A phenylalanine sits on an exposed beta strand of dynein light chain, offering a partner both a backbone to pair with and a flat aromatic ring to lean against. It belongs to the site occupied by the 72-residue minibinder whose variants are compared here.

The target: MPGQNEKEVVPSKDQQVDAQVKSADMSDEMQQEAIEIAQEAMLKFNIEKDIAQHIKKTFDDRKGPTWHCIVGRNFGSFVTHETKHFIYFYLGHCAILLFKTQ

The starting binder: MKQVIIPPEGEEGEVSAVIDLKAKKLALIARKVKGKVLVRAIKVENGKEKEKDYLLPKITEEKALELYNKLN

Modelled complex:
């Protein structure tokens, strides 16, 4: 467990969490935007479902529907996505999958 | 449209998904559970997100495609 034992402190609060892009079909600009929004979500929320919801809703609002977001660890996936609208990346130990469908 | 398969990593997994209620063909999400693979199909039925689970000894690209096609 992280060293902030008495509080539900978001990991990486003192350090910028470097993203590790594992797979992407997405412009570099949009990838950076996804990473930044995910970093914001992880600062605001401790529950993975709430993190996923923030990311999805922010992308729907900015880029139009319909986005889906999956947050967890050690999961695999099989999805169908709109071309140029898919990213799978890690922030720390948290895996984030974000993709758009029609 | 593109299909992407990402195998499950590590040991046991954990996942939370937020899927739009309007989507029809969604996702298989796989995670390892006690030496097997739990594959969760997430789709929308009658305007509600539904999940159906399959417990398999392993998951291959061929099996994932088979399940995805049968469920959609």
């Amino acid at each position: 467990m992280p060293g902030q034992n008495e509080k539900e402190v978001v990991p990486s609060k003192d350090q910028q969490v470097d993203a590790q892009v594992k797979s992407a079909d997405m412009s570099d600009e949009m990838q950076q935007e996804a990473i930044e929004i995910a970093q914001e979500a992880m600062l605001k929320f401790n529950i993975e479902k709430d993190i996923a919801q923030h990311i999805k809703k922010t992308f729907d609002d900015r880029k139009g529907p319909t986005w889906h977001c999956i947050v967890g660890r050690n999961f695999g996936s099989f999805v169908t996505h709109e071309t140029k609208h898919f990213i799978y990346f890690y922030l720390g130990h948290c895996a984030i999958l974000l993709f758009k469908t029609q | 449209m593109k299909q992407v398969i990402i195998p499950p990593e590590g040991e046991e997994g954990e996942v939370s998904a937020v899927i739009d209620l309007k989507a029809k063909k969604l996702a298989l999400i796989a995670r390892k559970v006690k030496g097997k693979v739990l594959v969760r199909a997430i789709k929308v039925e009658n305007g509600k997100e539904k999940e159906k689970d399959y417990l398999l000894p392993k998951i291959t690209e061929e099996k994932a495609l088979e399940l995805y096609n049968k469920l959609n």

All structures and binding effects described here are computed predictions, and none has been measured.

That phenylalanine is the target's F78. The binder's first and third strands pair with the backbone around it, while its helix rests against the ring. Its second strand follows target C69 to R73, beside a helix bearing E48, K56 and D60. Each step mutates the incumbent, the best design so far, and mutations carry forward only when the variant beats it.

Step 1 is D20Y. This binder loop aspartate forms a salt bridge with target K56, touches T66 and makes a backbone hydrogen bond to H68, though it lies near the like-charged D60. Predicted affinity falls sharply. The variant cannot be placed reliably on the target, but losing the charge pair probably costs more than any relief from repulsion returns.

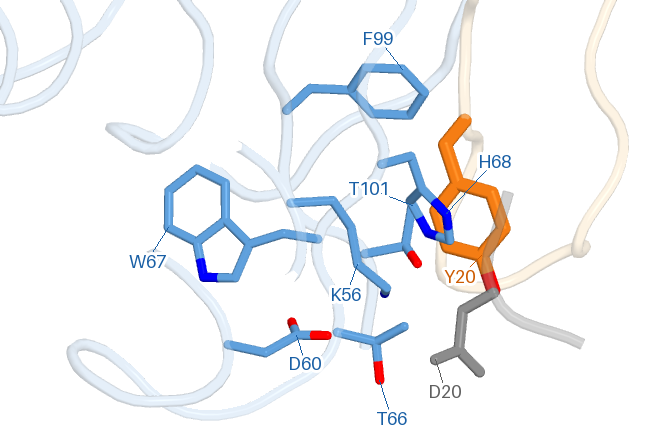
D20Y laid onto the incumbent's pose near target K56, D60, T66 and H68, with the old side chain gray, the new one orange and target residues blue. Each close-up shows one of several predicted models, with close polar atoms joined by dashes; the text goes by what most predictions agree on, which may be fewer bonds.

Step 2, P8T, replaces a binder loop proline that rests on target G76. Predicted affinity falls. Threonine only grazes N74, F75 and G76, suggesting that the proline ring supplies a closer fit or useful stiffness.

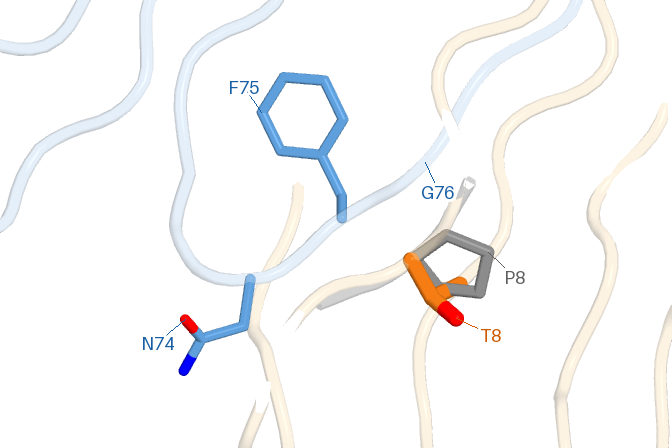
P8T beside target N74, F75 and G76.

Step 3 combines L28F in the binder's third strand with L65M in its helix. Both leucines touch target F78, and L28 also pairs with its backbone. The result is a large fall in predicted affinity, with no dependable bound structure. Crowding around the ring is plausible, though neither mutation can be blamed alone.

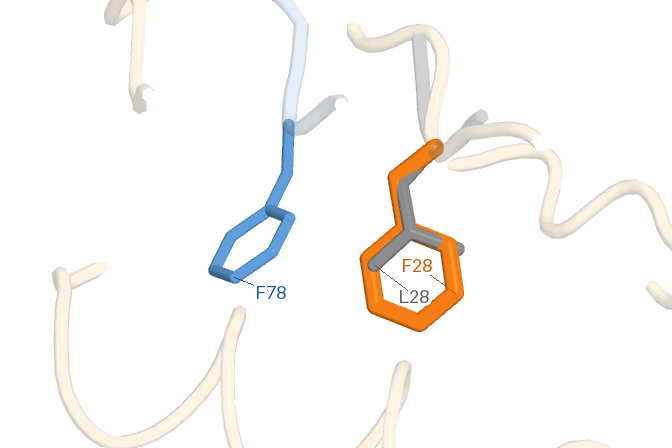
L28F next to target F78.

In step 4, G13Q adds a side chain to a binder loop glycine that just brushes target R73 and N74. Predicted affinity drops steeply, and the binding geometry becomes uncertain. Such faint contacts do not explain the loss; perhaps the turn needs backbone angles that come easily to glycine.

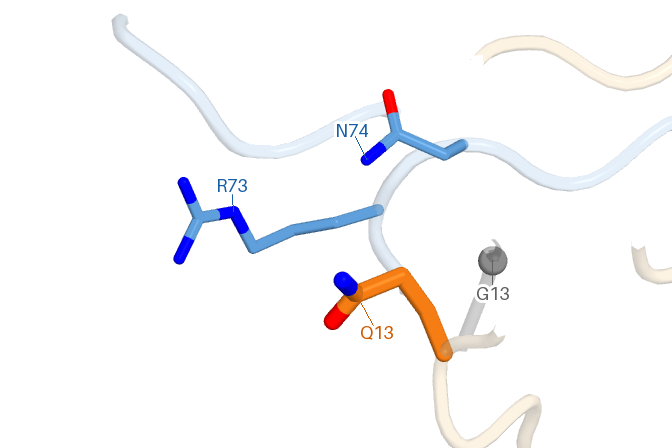
G13Q near target R73 and N74.

Step 5 makes I5F, where the binder's first strand sets an isoleucine against target F78. Predicted affinity rises strongly, and this variant becomes the incumbent. The new phenylalanine touches the same partner, so the likely gain is a broader nonpolar contact, ring against ring.

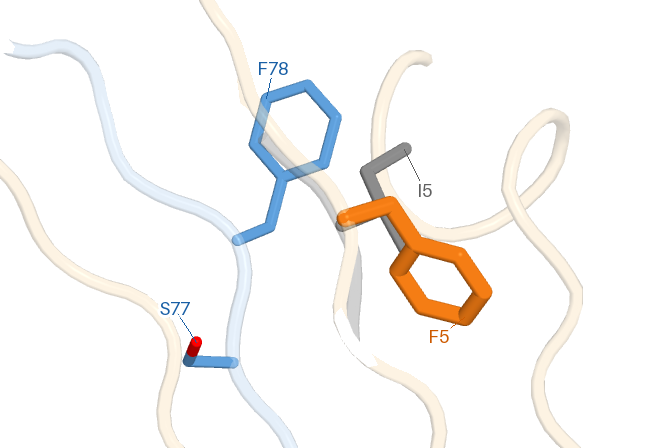
I5F with target S77 and F78.

Step 6 pairs K2T with D20Y. Binder K2 forms a salt bridge with target D25 and pairs with the H81 backbone, while binder D20 bridges to target K56. Predicted affinity falls a long way, and no convincing complex emerges. Removing two charge pairs is a likely cause, but D20Y is already harmful alone, so the cost of K2T is unknown.

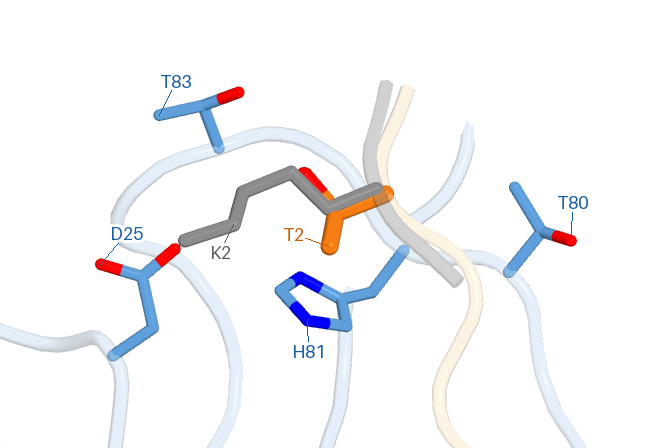
K2T near target D25, T80 and H81.

Step 7 brings I29V and V44I. Binder I29, in the third strand, touches target I70 and F75; V44, in the fourth, has no lasting target contact. There is a steep fall in predicted affinity. The shorter V29 keeps I70 but loses F75, and binder I6 loses its packing against target G76 and F86. Binder I44 remains outside the interface. Thinner packing may be responsible, or V44I may disturb the binder's own fold.

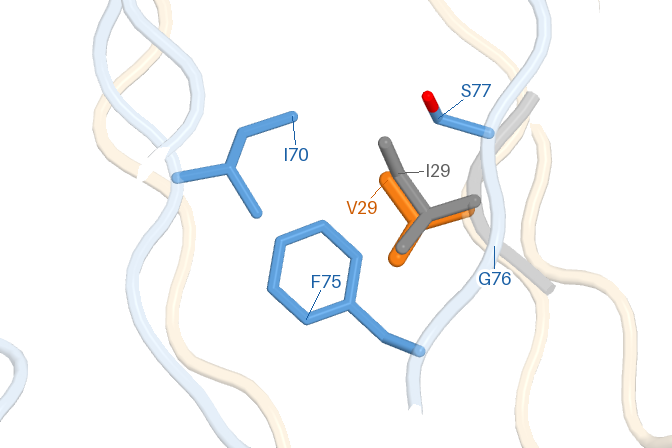
I29V beside target I70 and F75.

Step 8 tries V15Y and L26K. In the binder's second strand, V15 leans on target F75, whereas L26 in the third has no consistent partner. Predicted affinity rises, and both mutations join I5F in the incumbent. The tyrosine spans target I70 and F75, while the lysine only skims T80. Elsewhere, binder E14 and K25 gain contact with target R73 and F99 respectively, and binder I6 leaves G76. Wider coverage of the hydrophobic patch is an appealing explanation, though the tyrosine is not tested alone.

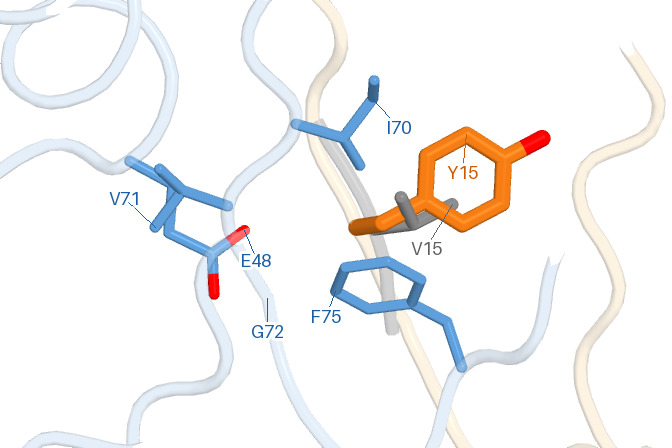
V15Y among target E48, I70 and F75.

Step 9 changes two binder neighbours, G13S and E14I. The glycine lightly touches target R73 and N74; the glutamate, although near target E48, holds R73 through a salt bridge, packing and a backbone hydrogen bond. Predicted affinity falls heavily. Serine settles against N74, but isoleucine retains only the backbone bond, and binder contacts with target D25, E48 and F99 are lost elsewhere. The missing charge and the missing glycine could both contribute.

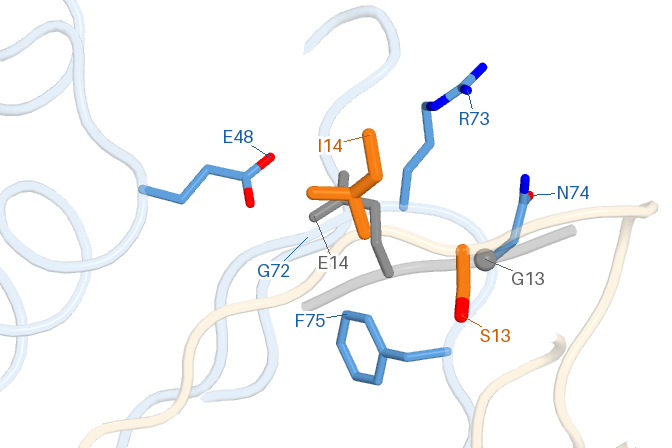
E14I and G13S near target E48, R73 and N74.

Step 10 is Q3V with L28S, at binder positions in the first and third strands that both touch target F78. Predicted affinity ends up far below the incumbent's, without a trustworthy bound arrangement. Smaller side chains, one of them a polar serine in place of leucine, probably leave the ring poorly covered.

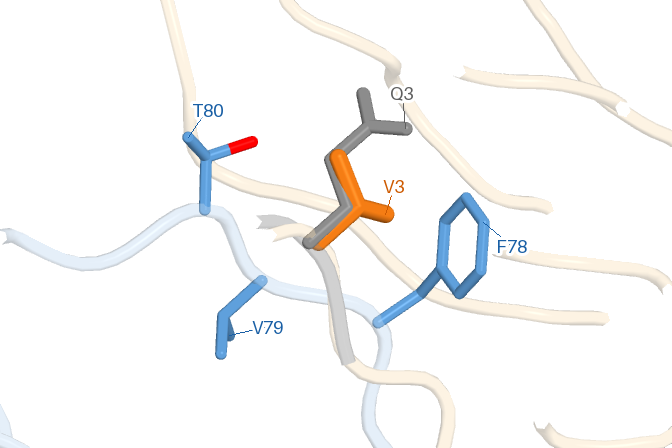
Q3V alongside target F78, V79 and T80.

Step 11 couples E14Y with S16A. Binder E14 engages target R73, and S16 lies against target E48 and K49, hydrogen bonding to E48 and the V71 backbone. A large drop in predicted affinity follows. The binder's placement is unresolved, but giving up a salt bridge and a hydroxyl together could account for the loss.

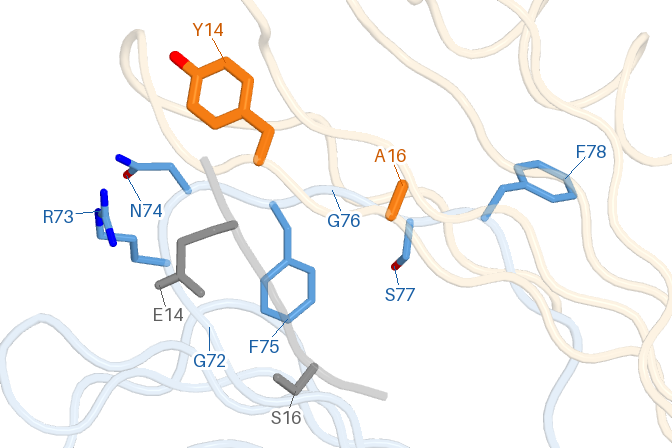
S16A and E14Y laid onto the incumbent's pose, with target G72 through F78.

Step 12 makes K25L and I29V in the binder's third strand. K25 rests on target H68 and F99, and I29 now touches only I70. Predicted affinity rises, so the incumbent takes both mutations. Each position keeps its partners, and binder K24 gains a backbone hydrogen bond with target Q102. Leucine may suit the two rings better than charged lysine does. Unlike in step 7, V29 comes without V44I and with binder Y15 covering target F75, which may make the shorter side chain affordable.

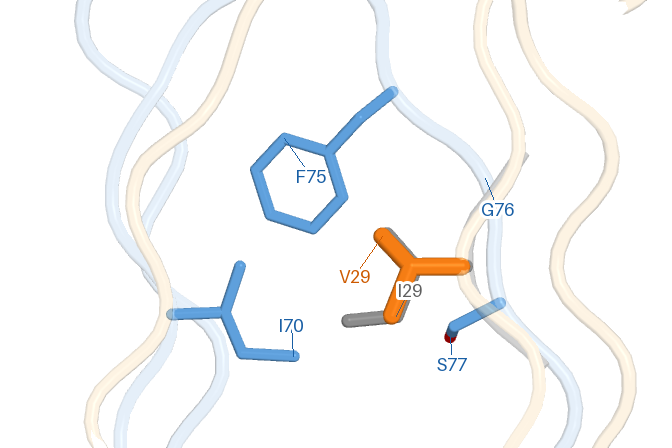
I29V with target I70, F75, G76 and S77.

Step 13 joins V4S to P8T. Binder V4 pairs with the target V79 backbone and touches F86, while P8 sits on target G76. Predicted affinity holds about level, and the incumbent stays. Serine keeps the valine's contacts and adds a hydrogen bond to target H81, binder I6 picks up F86, and threonine again makes only glancing contact. These gains may offset the cost P8T shows alone.

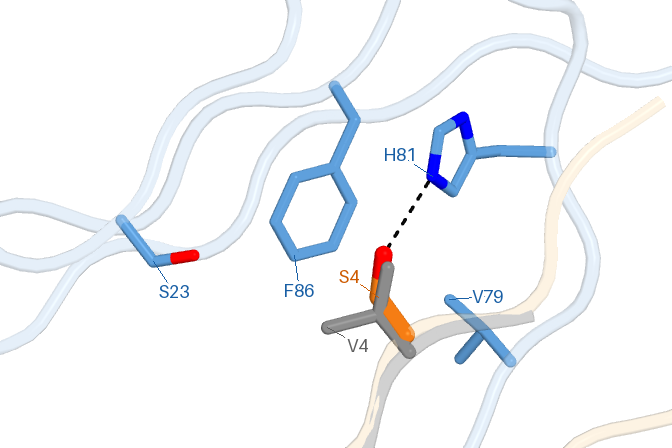
V4S near target V79, H81 and F86.

Step 14 introduces Q3L and A30F. Binder Q3 touches target F78 and T80, and A30 lies on target G76, pairing with its backbone. Little changes in predicted affinity, and neither mutation is kept. Leucine adds contact with V79, and phenylalanine reaches S77 and F78. The contacts do not explain why this extra packing brings no benefit.

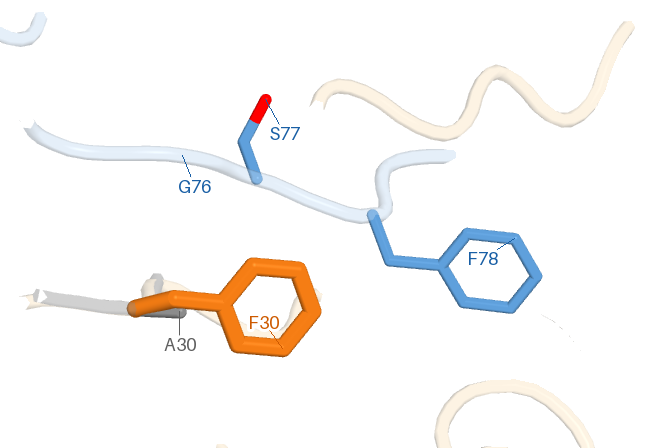
A30F beside target G76, S77 and F78.

Step 15 tests F5D with E14N. Binder F5 lies against target F78, and E14 now touches target G72 while pairing with the R73 backbone. Predicted affinity plunges. Aspartate still meets F78, but asparagine keeps only the backbone bond. Hydrogen bonds to target E48 and Q102 also vanish, as does binder A30's packing on G76. A carboxylate is probably a poor partner for the nonpolar ring, though E14N may share the blame.

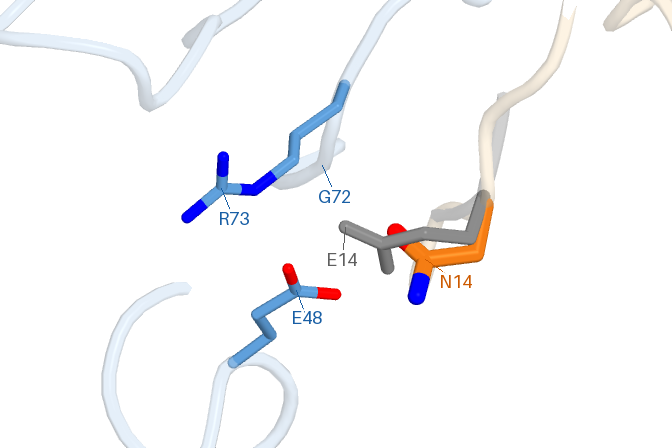
E14N near target E48, G72 and R73.

Step 16 is K24R plus Y68H. Binder K24 pairs with the backbone of target Q102, and the binder's helical Y68 touches target F78 and hydrogen bonds to T80. Predicted affinity is essentially unchanged, leaving the incumbent in place. Histidine preserves both of tyrosine's roles, and arginine keeps Q102 while adding a backbone hydrogen bond to T101. The replacements seem chemically close enough to do the same jobs.

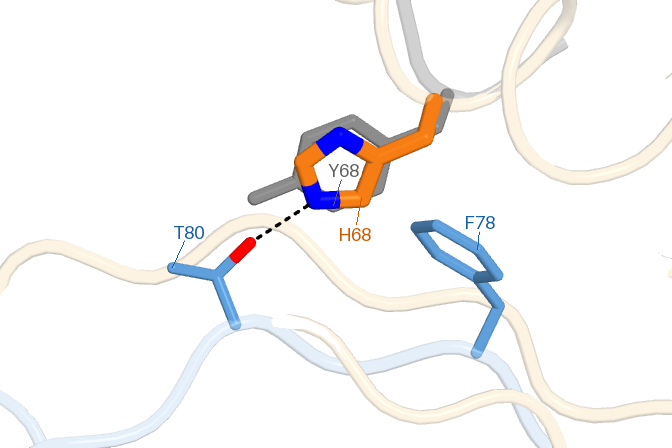
Binder Y68H with target F78 and T80.

Step 17 combines E14W, at the binder position beside target G72 and R73, with I19Q, which replaces a loop isoleucine resting on target H68. Predicted affinity falls sharply, and the modelled complex is too uncertain to read. Tryptophan may be too bulky here, or glutamine may sacrifice a useful nonpolar contact.

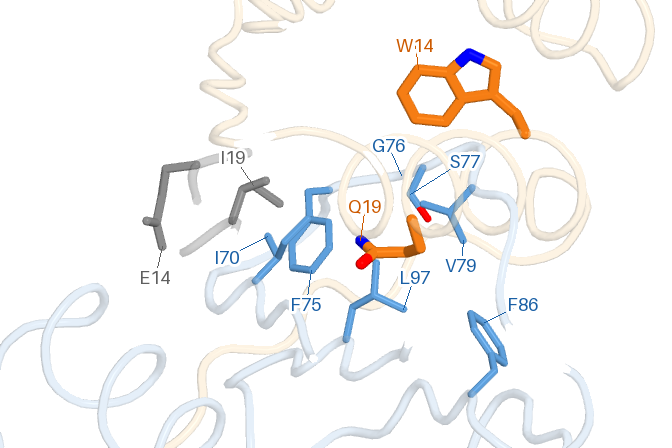
E14W and I19Q laid onto the incumbent's pose, with target I70, F75, V79 and F86 among the residues drawn.

The best design overall is the incumbent from step 12, carrying I5F, V15Y, K25L, L26K and I29V. Its predicted affinity is far above the starting binder's, and its interface is modelled with confidence.

Its sequence: MKQVFIPPEGEEGEYSAVIDLKAKLKALVARKVKGKVLVRAIKVENGKEKEKDYLLPKITEEKALELYNKLN

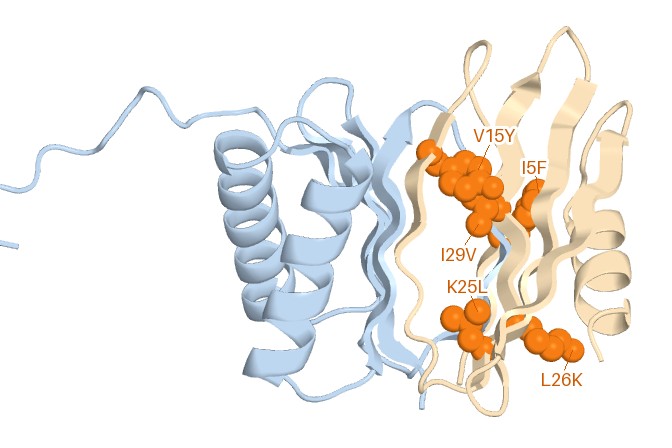
The whole final complex, with the target pale blue, the binder pale orange and side chains that differ from the start as orange spheres.

The predictions favor a binder that pairs its strands with the target's backbone along C69 to R73 and G76 to H81, then covers the nearby nonpolar side chains. Around target F78, the clearest preference is for an aromatic ring at binder position 5, accompanied by leucines at 28 and 65 and a hydrogen-bonding ring at 68. Paired mutations also point to tyrosine at binder position 15, over target I70 and F75, and leucine at 25, against target H68 and F99. In that setting, valine suffices at 29.

Around this core, the predictions favor keeping binder D20 opposite target K56, glycine at 13 and proline at 8. Binder K2, E14 and S16 also look worth retaining, although that evidence comes only from double mutations. They argue against putting a charge at position 5, reshaping the leucines beside F78, or trading the binder's interface carboxylates for bulky uncharged side chains.